Target, an iron-sulfur cluster assembly protein from Methylobacteriaceae: MAITRDHVLKALSTVTVDRGGTTLPGSGRLSQVVIDAGGRVMFSISIDPSEAERFEPVRREAEGRVLALPGVSSVLASLTSERPNAPGPGAPRQS
Starting binder, a nanobody of 113 residues numbered sequentially along the chain: QVQLQESGGGLVQAGGSLRLSCAASGNIASIAIMGWYRQAPGKEREFVAAINNSGRTMYADSVKGRFTISRDNAKNTVYLQMNSLKPEDTAVYYCASIDGKYWGQGTQVTVSS

Structure prediction before any mutation:
């Protein structure tokens, strides 16, 4: 039974990034989620460096939620100062 | 904008070692997770190893214990040390950001029996 990006995104929707209840996927901070055939899951969370202490619990919770999914063997979540790409003029759409 | 270039591939006998390097033209320290993938002829590209910006690593089961990924942010370089090589490790090895934004052109590794 193969884990999908949709399964991972649903699990990550239970993780909030502020007291207002903004979900991790809804925050604009979540990278594309990468899953390989062995059940390894990787993603990153964009932050300002000044936010690192506040977001470490978020990163840990996100890893735990994904690791708990059936079919996931390991998870690597990371905090990064790299902003998710904003669309540029003419940026291609995903299909 | 980051451009990635692999080097260090070549022909090696089974049981041998190679060290692949991935030089970046941009600041690699801002890329949260870097990794290596490989693709043998007629097979799908497969994950080999990843390393995040805090030094945590992840390996495919087929290479665990034999390969070591590392990164040197000051040199803008990611390495893959490959020991105890087997013919089934023969492939083109690609350096990449795990999010798929940046990919190298690949370096051929050929392991003869």
């Amino acid at each position: 039974m193969a884990i999908t990006r949709d399964h991972v995104l649903k699990a990550l929707s239970t993780v909030t990034v502020d007291r207002g209840g903004t979900t991790l996927p809804g925050s604009g901070r979540l990278s594309q989620v990468v899953i390989d055939a062995g059940g390894r899951v990787m993603f990153s969370i964009s932050i300002d460096p000044s936010e690192a202490e506040r977001f470490e619990p978020v990163r840990r919770e996100a890893e735990g939620r994904v690791l708990a999914l059936p079919g996931v063997s390991s998870v690597l979540a990371s905090l990064t100062s790299e902003r998710p790409n904003a669309p540029g003029p003419g940026a291609p759409r995903q299909s | 904008q980051v451009q990635l270039q692999e080097s260090g591939g070549g022909l090696v006998q089974a049981g041998g070692s190679l060290r692949l390097s991935c030089a970046a033209s941009g600041n690699i320290a801002s890329i949260a997770i870097m990794g290596w993938y490989r693709q043998a002829p007629g097979k799908e590209r497969e994950f080999v190893a990843a390393i995040n910006n805090s030094g945590r690593t992840m390996y495919a089961d087929s290479v665990k214990g034999r390969f070591t990924i590392s990164r040197d942010n000051a040199k803008n370089t990611v390495y893959l040390q490959m020991n105890s090589l087997k013919p089934e490790d023969t492939a083109v090895y690609y350096c990449a950001s795990i999010d798929g934004k940046y990919w190298g052109q690949g370096t051929q590794v050929t392991v003869s029996s």

The structures and binding effects described here are all computed; none has been measured.

The site on the target is mostly β-strand. Target V34, M42 and L76 give it a greasy center, target S78 and T80 offer polar contacts along one edge, and target R59 and E63 put opposite charges on a nearby helix. In the starting binder, I33, F47, M58 and I98 cover the greasy part. N52 and N53 work along the strand that carries S78, S30 makes a backbone hydrogen bond to target T80, and R56 reaches the charged helix.

### Design 1: R56→A + Y102→I

R56, in CDR2, forms a salt bridge with target E63 and packs against target L76, although its charge also sits near the like charge of target R59. Y102, in CDR3, has no lasting contact with the target. This pair of substitutions is predicted to make the binder less sticky toward the target, so the starting binder remains the running best. Neither new side chain is placed reliably. Alanine cannot form the salt bridge, which is a likely part of the loss, but the two changes were not separated.

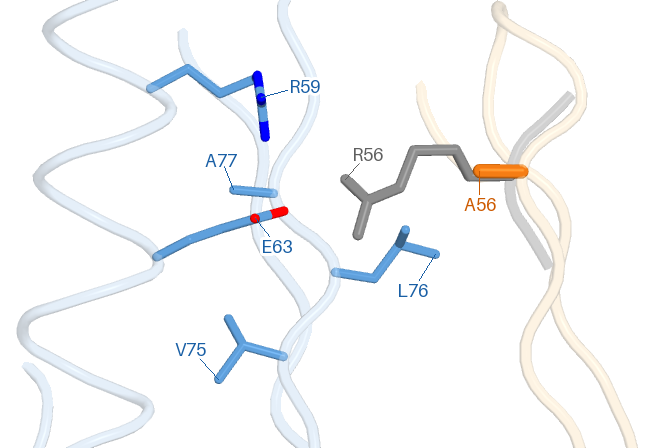
R56→A near target R59, E63 and L76, with the old side chain in gray, the new one in orange and the target's residues in blue, laid onto the earlier design's pose. Here and below, any dashes link polar atoms that lie close in one sampled model; the description keeps to bonds found in a majority of the models.

### Design 2: A50→R

A50, in CDR2, is a small residue that only grazes target M42 and L76. Scored against the target, A50→R comes out with a large predicted loss in affinity, and the running best is unchanged. The model offers no dependable position for R50. A long, charged side chain probably suits this tight, greasy spot poorly.

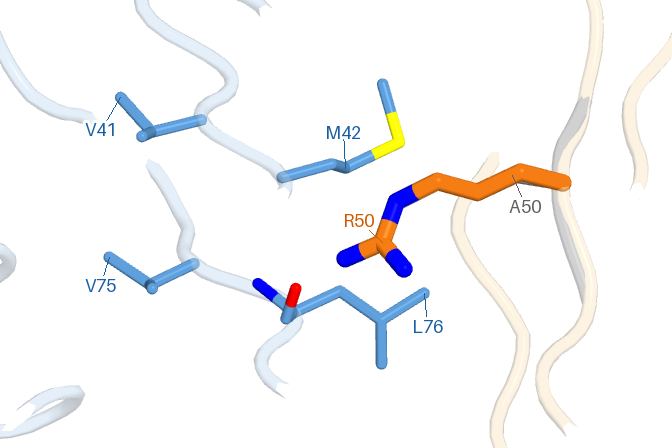
A50→R near target V41, M42, V75 and L76, laid onto the earlier design's pose.

### Design 3: A32→L

A32, in CDR1, rests against target T80. For this binder, A32→L is predicted to hinder binding severely, and the substitution is not carried forward. L32 has no trustworthy placement, so its contacts cannot be read. Leucine is much bulkier than alanine, and lack of room is a plausible cause.

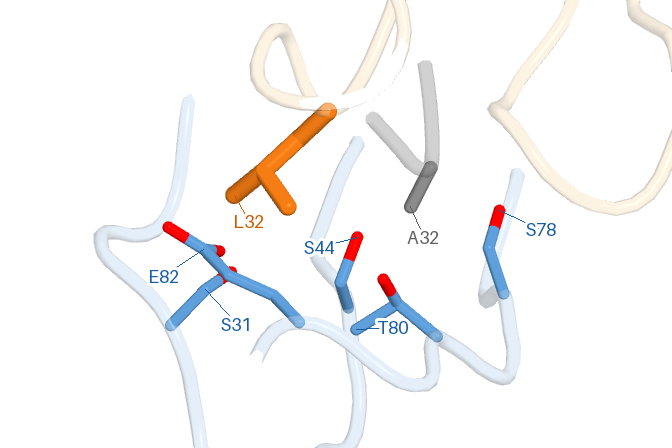
A32→L near target S44, S78, T80 and E82.

### Design 4: I31→A

I31, in CDR1, makes only slight contact with target E82. As far as binding the target goes, I31→A is predicted to be roughly neutral, and the running best stays as it was. A31 keeps the same slight contact with E82. The isoleucine side chain was probably contributing little here.

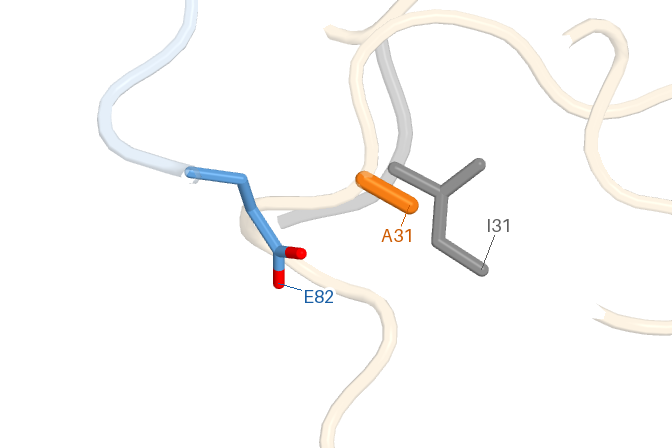
I31→A beside target E82.

### Design 5: N52→D + R56→F

N52, in CDR2, packs against target L76 and S78, while R56 holds its salt bridge to target E63 and its packing on target L76. This variant is one to drop: it is predicted to bind the target worse. Neither D52 nor F56 settles into a clear position. Phenylalanine has no charge with which to replace the salt bridge, which may explain some of the loss, but D52 could share the blame.

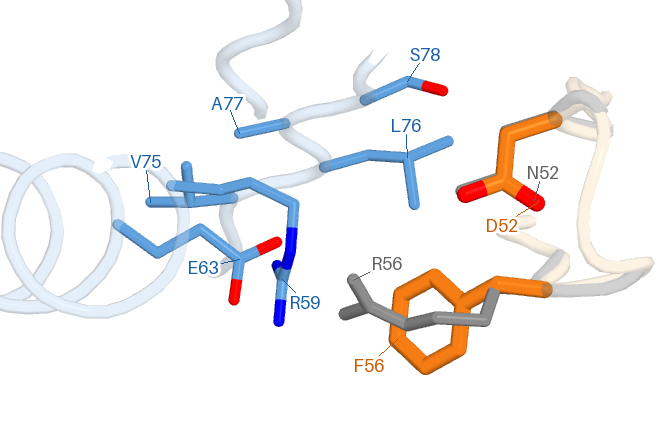
N52→D and R56→F near target R59, E63, L76 and S78, laid onto the earlier design's pose.

### Design 6: A32→T

The running best still has A32 resting against target T80. A32→T is predicted to leave the binder less sticky toward the target, and alanine stays. T32 is not modelled with any certainty. Threonine adds both some bulk and a hydroxyl group, and nothing here shows which of them matters.

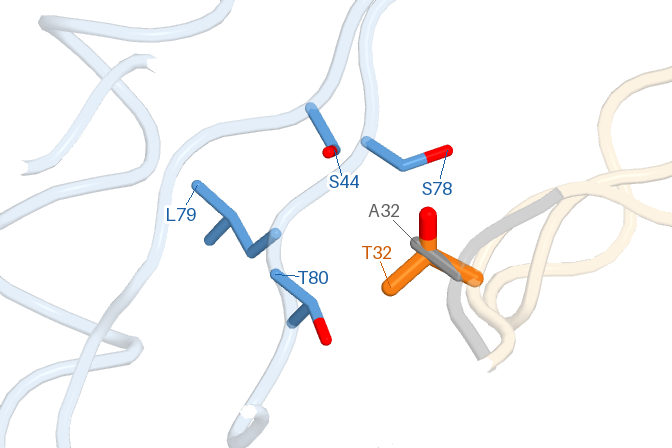
A32→T near target S44, S78, L79 and T80.

### Design 7: S30→R

S30, in CDR1, makes a hydrogen bond to target T80 through its backbone. Scored against the target, S30→R shows essentially no predicted change in affinity, so S30 is kept. R30 makes the same backbone bond, as might be expected when only the side chain changes. Nearby, N52 gains a hydrogen bond to target S78, while N53 loses its own bond to that residue and I33 loses its packing there.

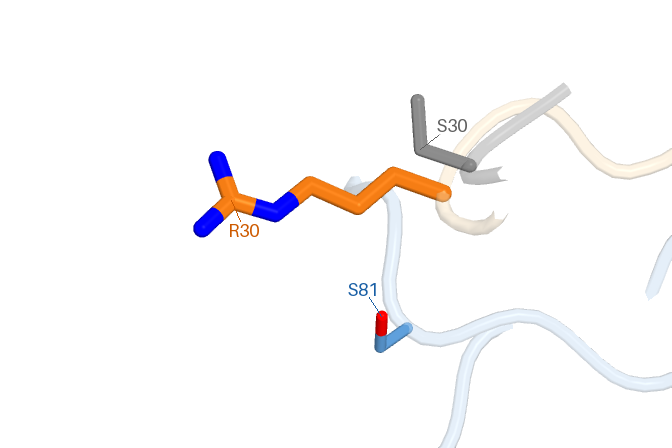
S30→R beside target S81.

### Design 8: I98→Y

I98, in CDR3, packs against target V34 and M42. For this binder, I98→Y is predicted to help binding, and it becomes part of the running best. Y98 keeps both of those contacts, adds packing on target F43, and hydrogen-bonds to target S31 and to the backbone of target Q32. Elsewhere, A32 gains a backbone hydrogen bond to target S78, and N52 gains one to the backbone of target A77. Tyrosine probably suits this spot because it joins a broad aromatic ring to a polar hydroxyl.

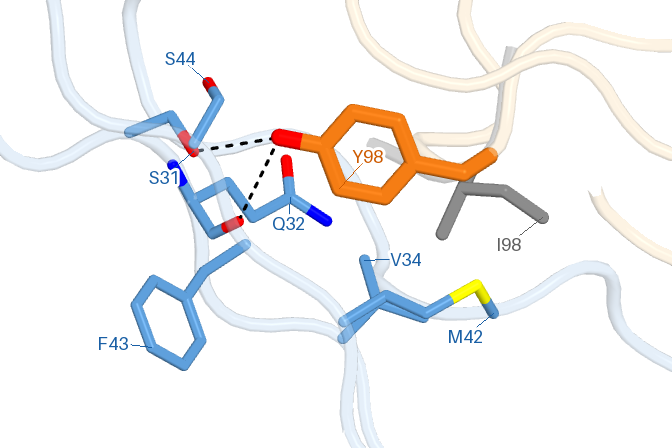
I98→Y near target S31, Q32, V34, M42 and F43.

### Design 9: I33→K

With Y98 now in place, I33 in CDR1 packs against target M42, L76 and S78. As far as binding the target goes, I33→K is predicted to be strongly detrimental, and I33 stays. K33 cannot be placed with confidence. A positive charge is likely a poor match for the greasy side chains of M42 and L76.

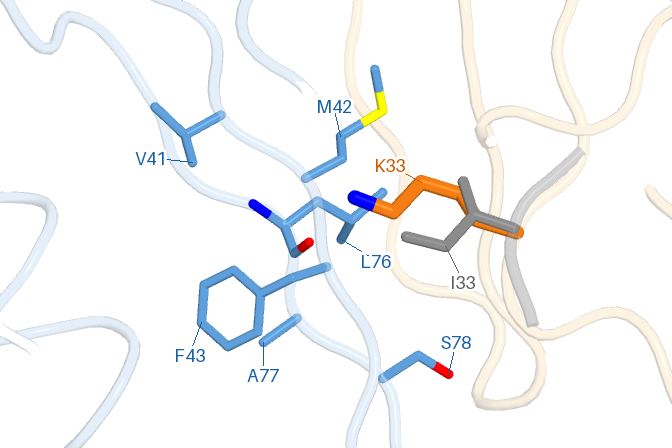
I33→K near target M42, L76 and S78, laid onto the earlier design's pose.

### Design 10: A32→L + R56→L

A32 packs against target T80 and makes a backbone hydrogen bond to target S78. R56 pairs with target E63 and packs against target L76. This double variant is another to drop, with much worse predicted binding. Neither leucine has a reliable position. A32→L alone was already predicted to be very harmful, so the result says little about R56→L by itself.

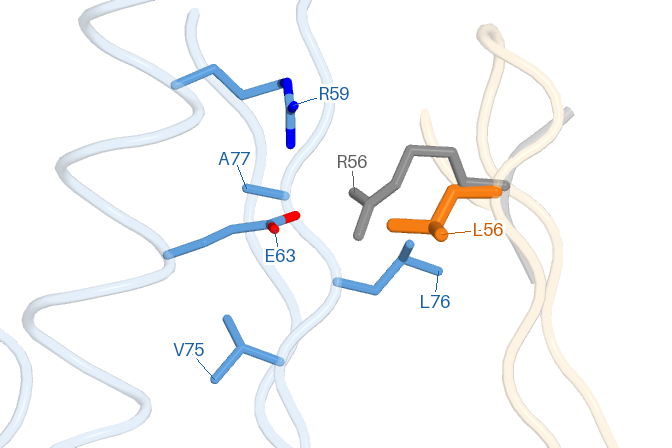
R56→L near target R59, E63 and L76, laid onto the earlier design's pose.

### Design 11: N52→E

N52 packs against target L76 and S78 and hydrogen-bonds to the backbone of target A77. N52→E is predicted to make the binder stickier toward the target, and it joins Y98 in the running best. E52 keeps the packing but exchanges the A77 bond for one to target S78. Meanwhile N53 loses its bond to S78, and Y98 loses its bond to the backbone of Q32. Contacts are traded rather than simply added, so they do not account for the gain.

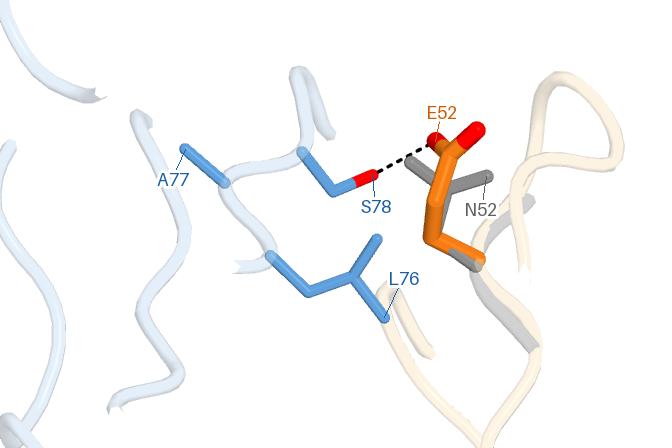
N52→E near target L76, A77 and S78.

### Design 12: R56→K + Y98→T

In the running best, R56 pairs with target E63, packs on target R59 and L76, and hydrogen-bonds to the backbone of target A77. Y98 hydrogen-bonds to target S31 and S44 and packs on target V34, M42 and F43. Scored against the target, the pair brings a large predicted loss in affinity, and both old residues stay. K56 keeps the salt bridge and the L76 packing, but T98 retains only M42. Threonine's smaller, non-aromatic side chain probably accounts for the contacts lost at 98, though the two substitutions' effects on binding cannot be divided.

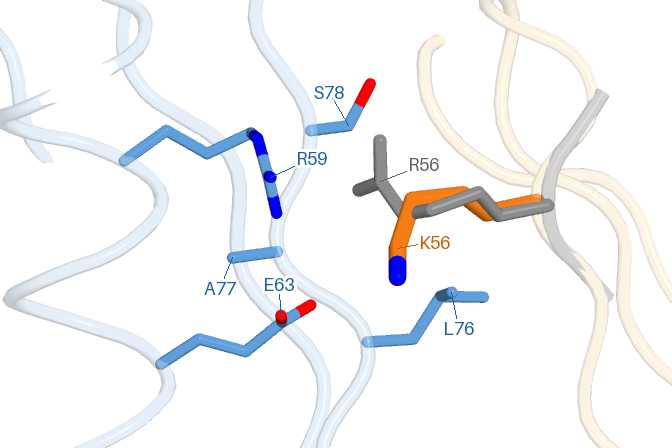
R56→K near target R59, E63, L76 and A77.

### Design 13: D99→I

D99, in CDR3, lightly touches target Q32 and V34. For this binder, D99→I is predicted to be nearly binding-neutral, and D99 is retained. I99 makes the same light contacts. A position this loosely engaged probably has little influence on binding.

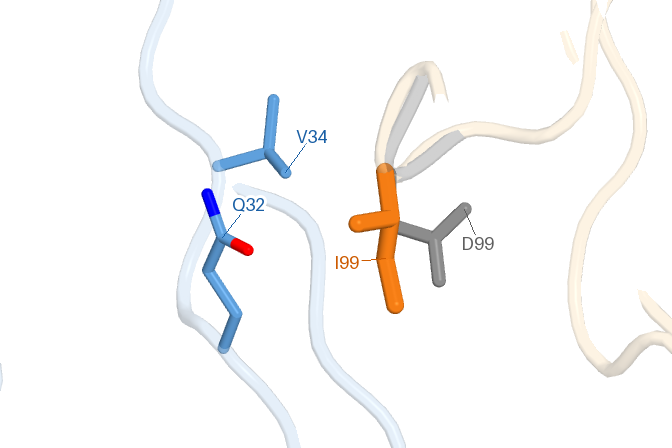
D99→I beside target Q32 and V34.

### Design 14: N53→F + R56→W

N53, in CDR2, hydrogen-bonds to the backbone of target L79, and R56 still has its salt bridge to target E63 and its bond to the backbone of A77. As far as binding the target goes, this pair is predicted to be highly detrimental, and neither change is kept. Both new aromatic side chains lack a dependable placement. Neither can replace the charge of R56 or the amide of N53, a likely problem that cannot be assigned to one position.

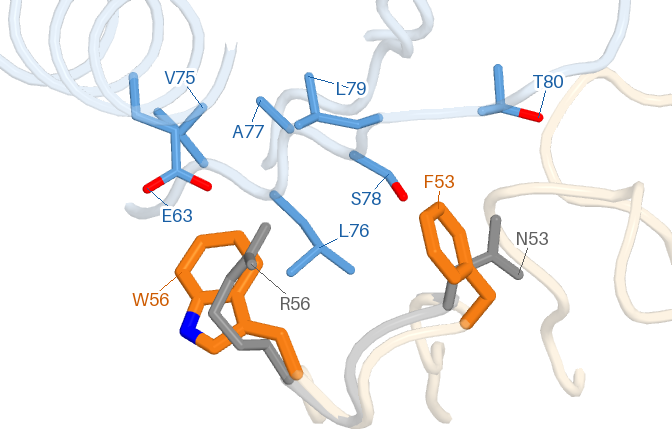
N53→F and R56→W near target E63, L76, A77 and L79, laid onto the earlier design's pose.

### Design 15: E52→K

E52, carried in the running best, packs on target L76 and S78 and hydrogen-bonds to S78. E52→K gives a variant to drop, with far worse predicted binding. K52 keeps the S78 packing and bonds to the backbone of target A77, but loses L76 and brings its positive charge close to target R59. Repulsion between those like charges is a plausible cause, and new contacts elsewhere, including an N53 bond to S78, do not make up for it.

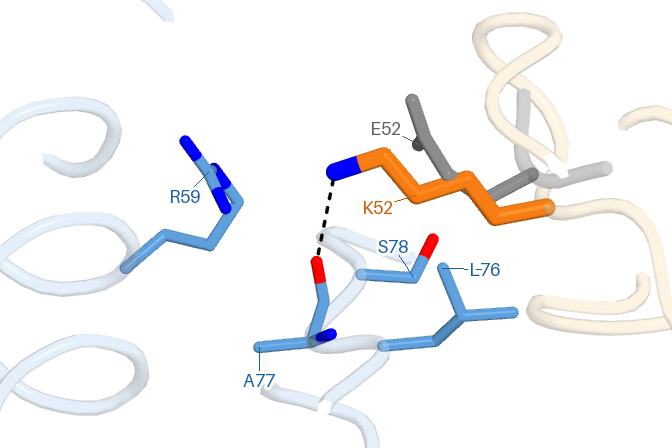
E52→K near target R59, L76, A77 and S78.

### Design 16: A32→P + S54→A

A32 packs on target T80, while S54, in CDR2, has no steady contact with the target. Together, A32→P + S54→A are predicted to make the binder stickier toward the target, and both enter the running best. P32 keeps T80 and adds packing on target S44; A54 still touches nothing consistently. S30 now packs on target E82, R56 moves its salt bridge from target E63 to target E56, and Y98 loses F43. The extra contact at 32 may help, but S54→A was not tested alone.

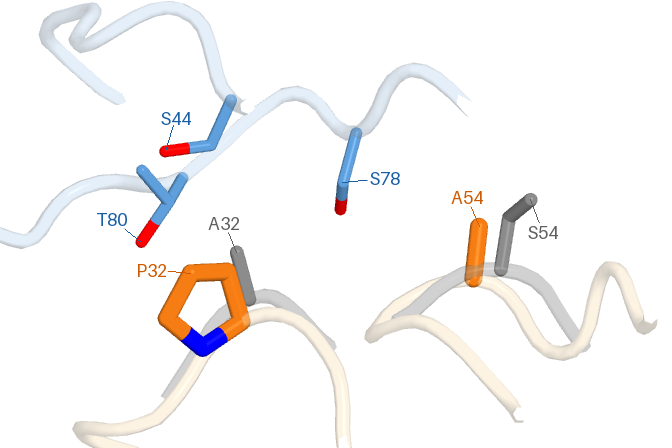
A32→P and S54→A, with target S44, S78 and T80 drawn.

The overall best design carries I98→Y, N52→E, A32→P and S54→A, and is predicted to bind far better than the starting binder: QVQLQESGGGLVQAGGSLRLSCAASGNIASIPIMGWYRQAPGKEREFVAAIENAGRTMYADSVKGRFTISRDNAKNTVYLQMNSLKPEDTAVYYCASYDGKYWGQGTQVTVSS

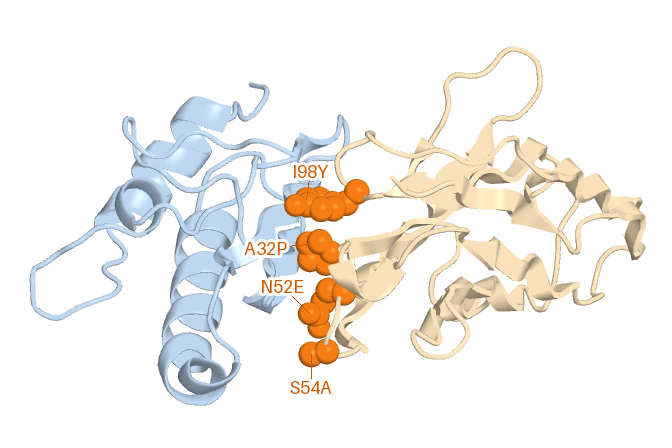
The whole final complex, with the target in pale blue, the binder in pale orange and the side chains that differ from the start as orange spheres.

### What this target wants from a binder

The predictions favor a greasy core with polar and charged contacts around it. I33, F47 and M58 cover target M42 and its neighbors; of these only I33 was tested, and lysine there is strongly disfavored. Position 50 also rejects a large, charged arginine.

At 98, the predictions favor tyrosine, which packs on target V34 and M42 while bonding to target S31. Threonine loses most of those contacts, though it was tried only alongside R56→K. At 52, glutamate is favored over asparagine and lysine is strongly disfavored, so avoid a positive charge near target R59. Aspartate remains unresolved because it came with R56→F.

Position 32 is selective: leucine and threonine are both disfavored, while proline looks good in company with S54→A. Keeping R56 is the cautious choice, since it pairs with acidic residues on the target and every design that replaced it fared worse, but always with a second substitution present. N53 has the same uncertainty. Positions 30, 31 and 99 tolerated the single changes tried, so they offer freedom but little expected gain.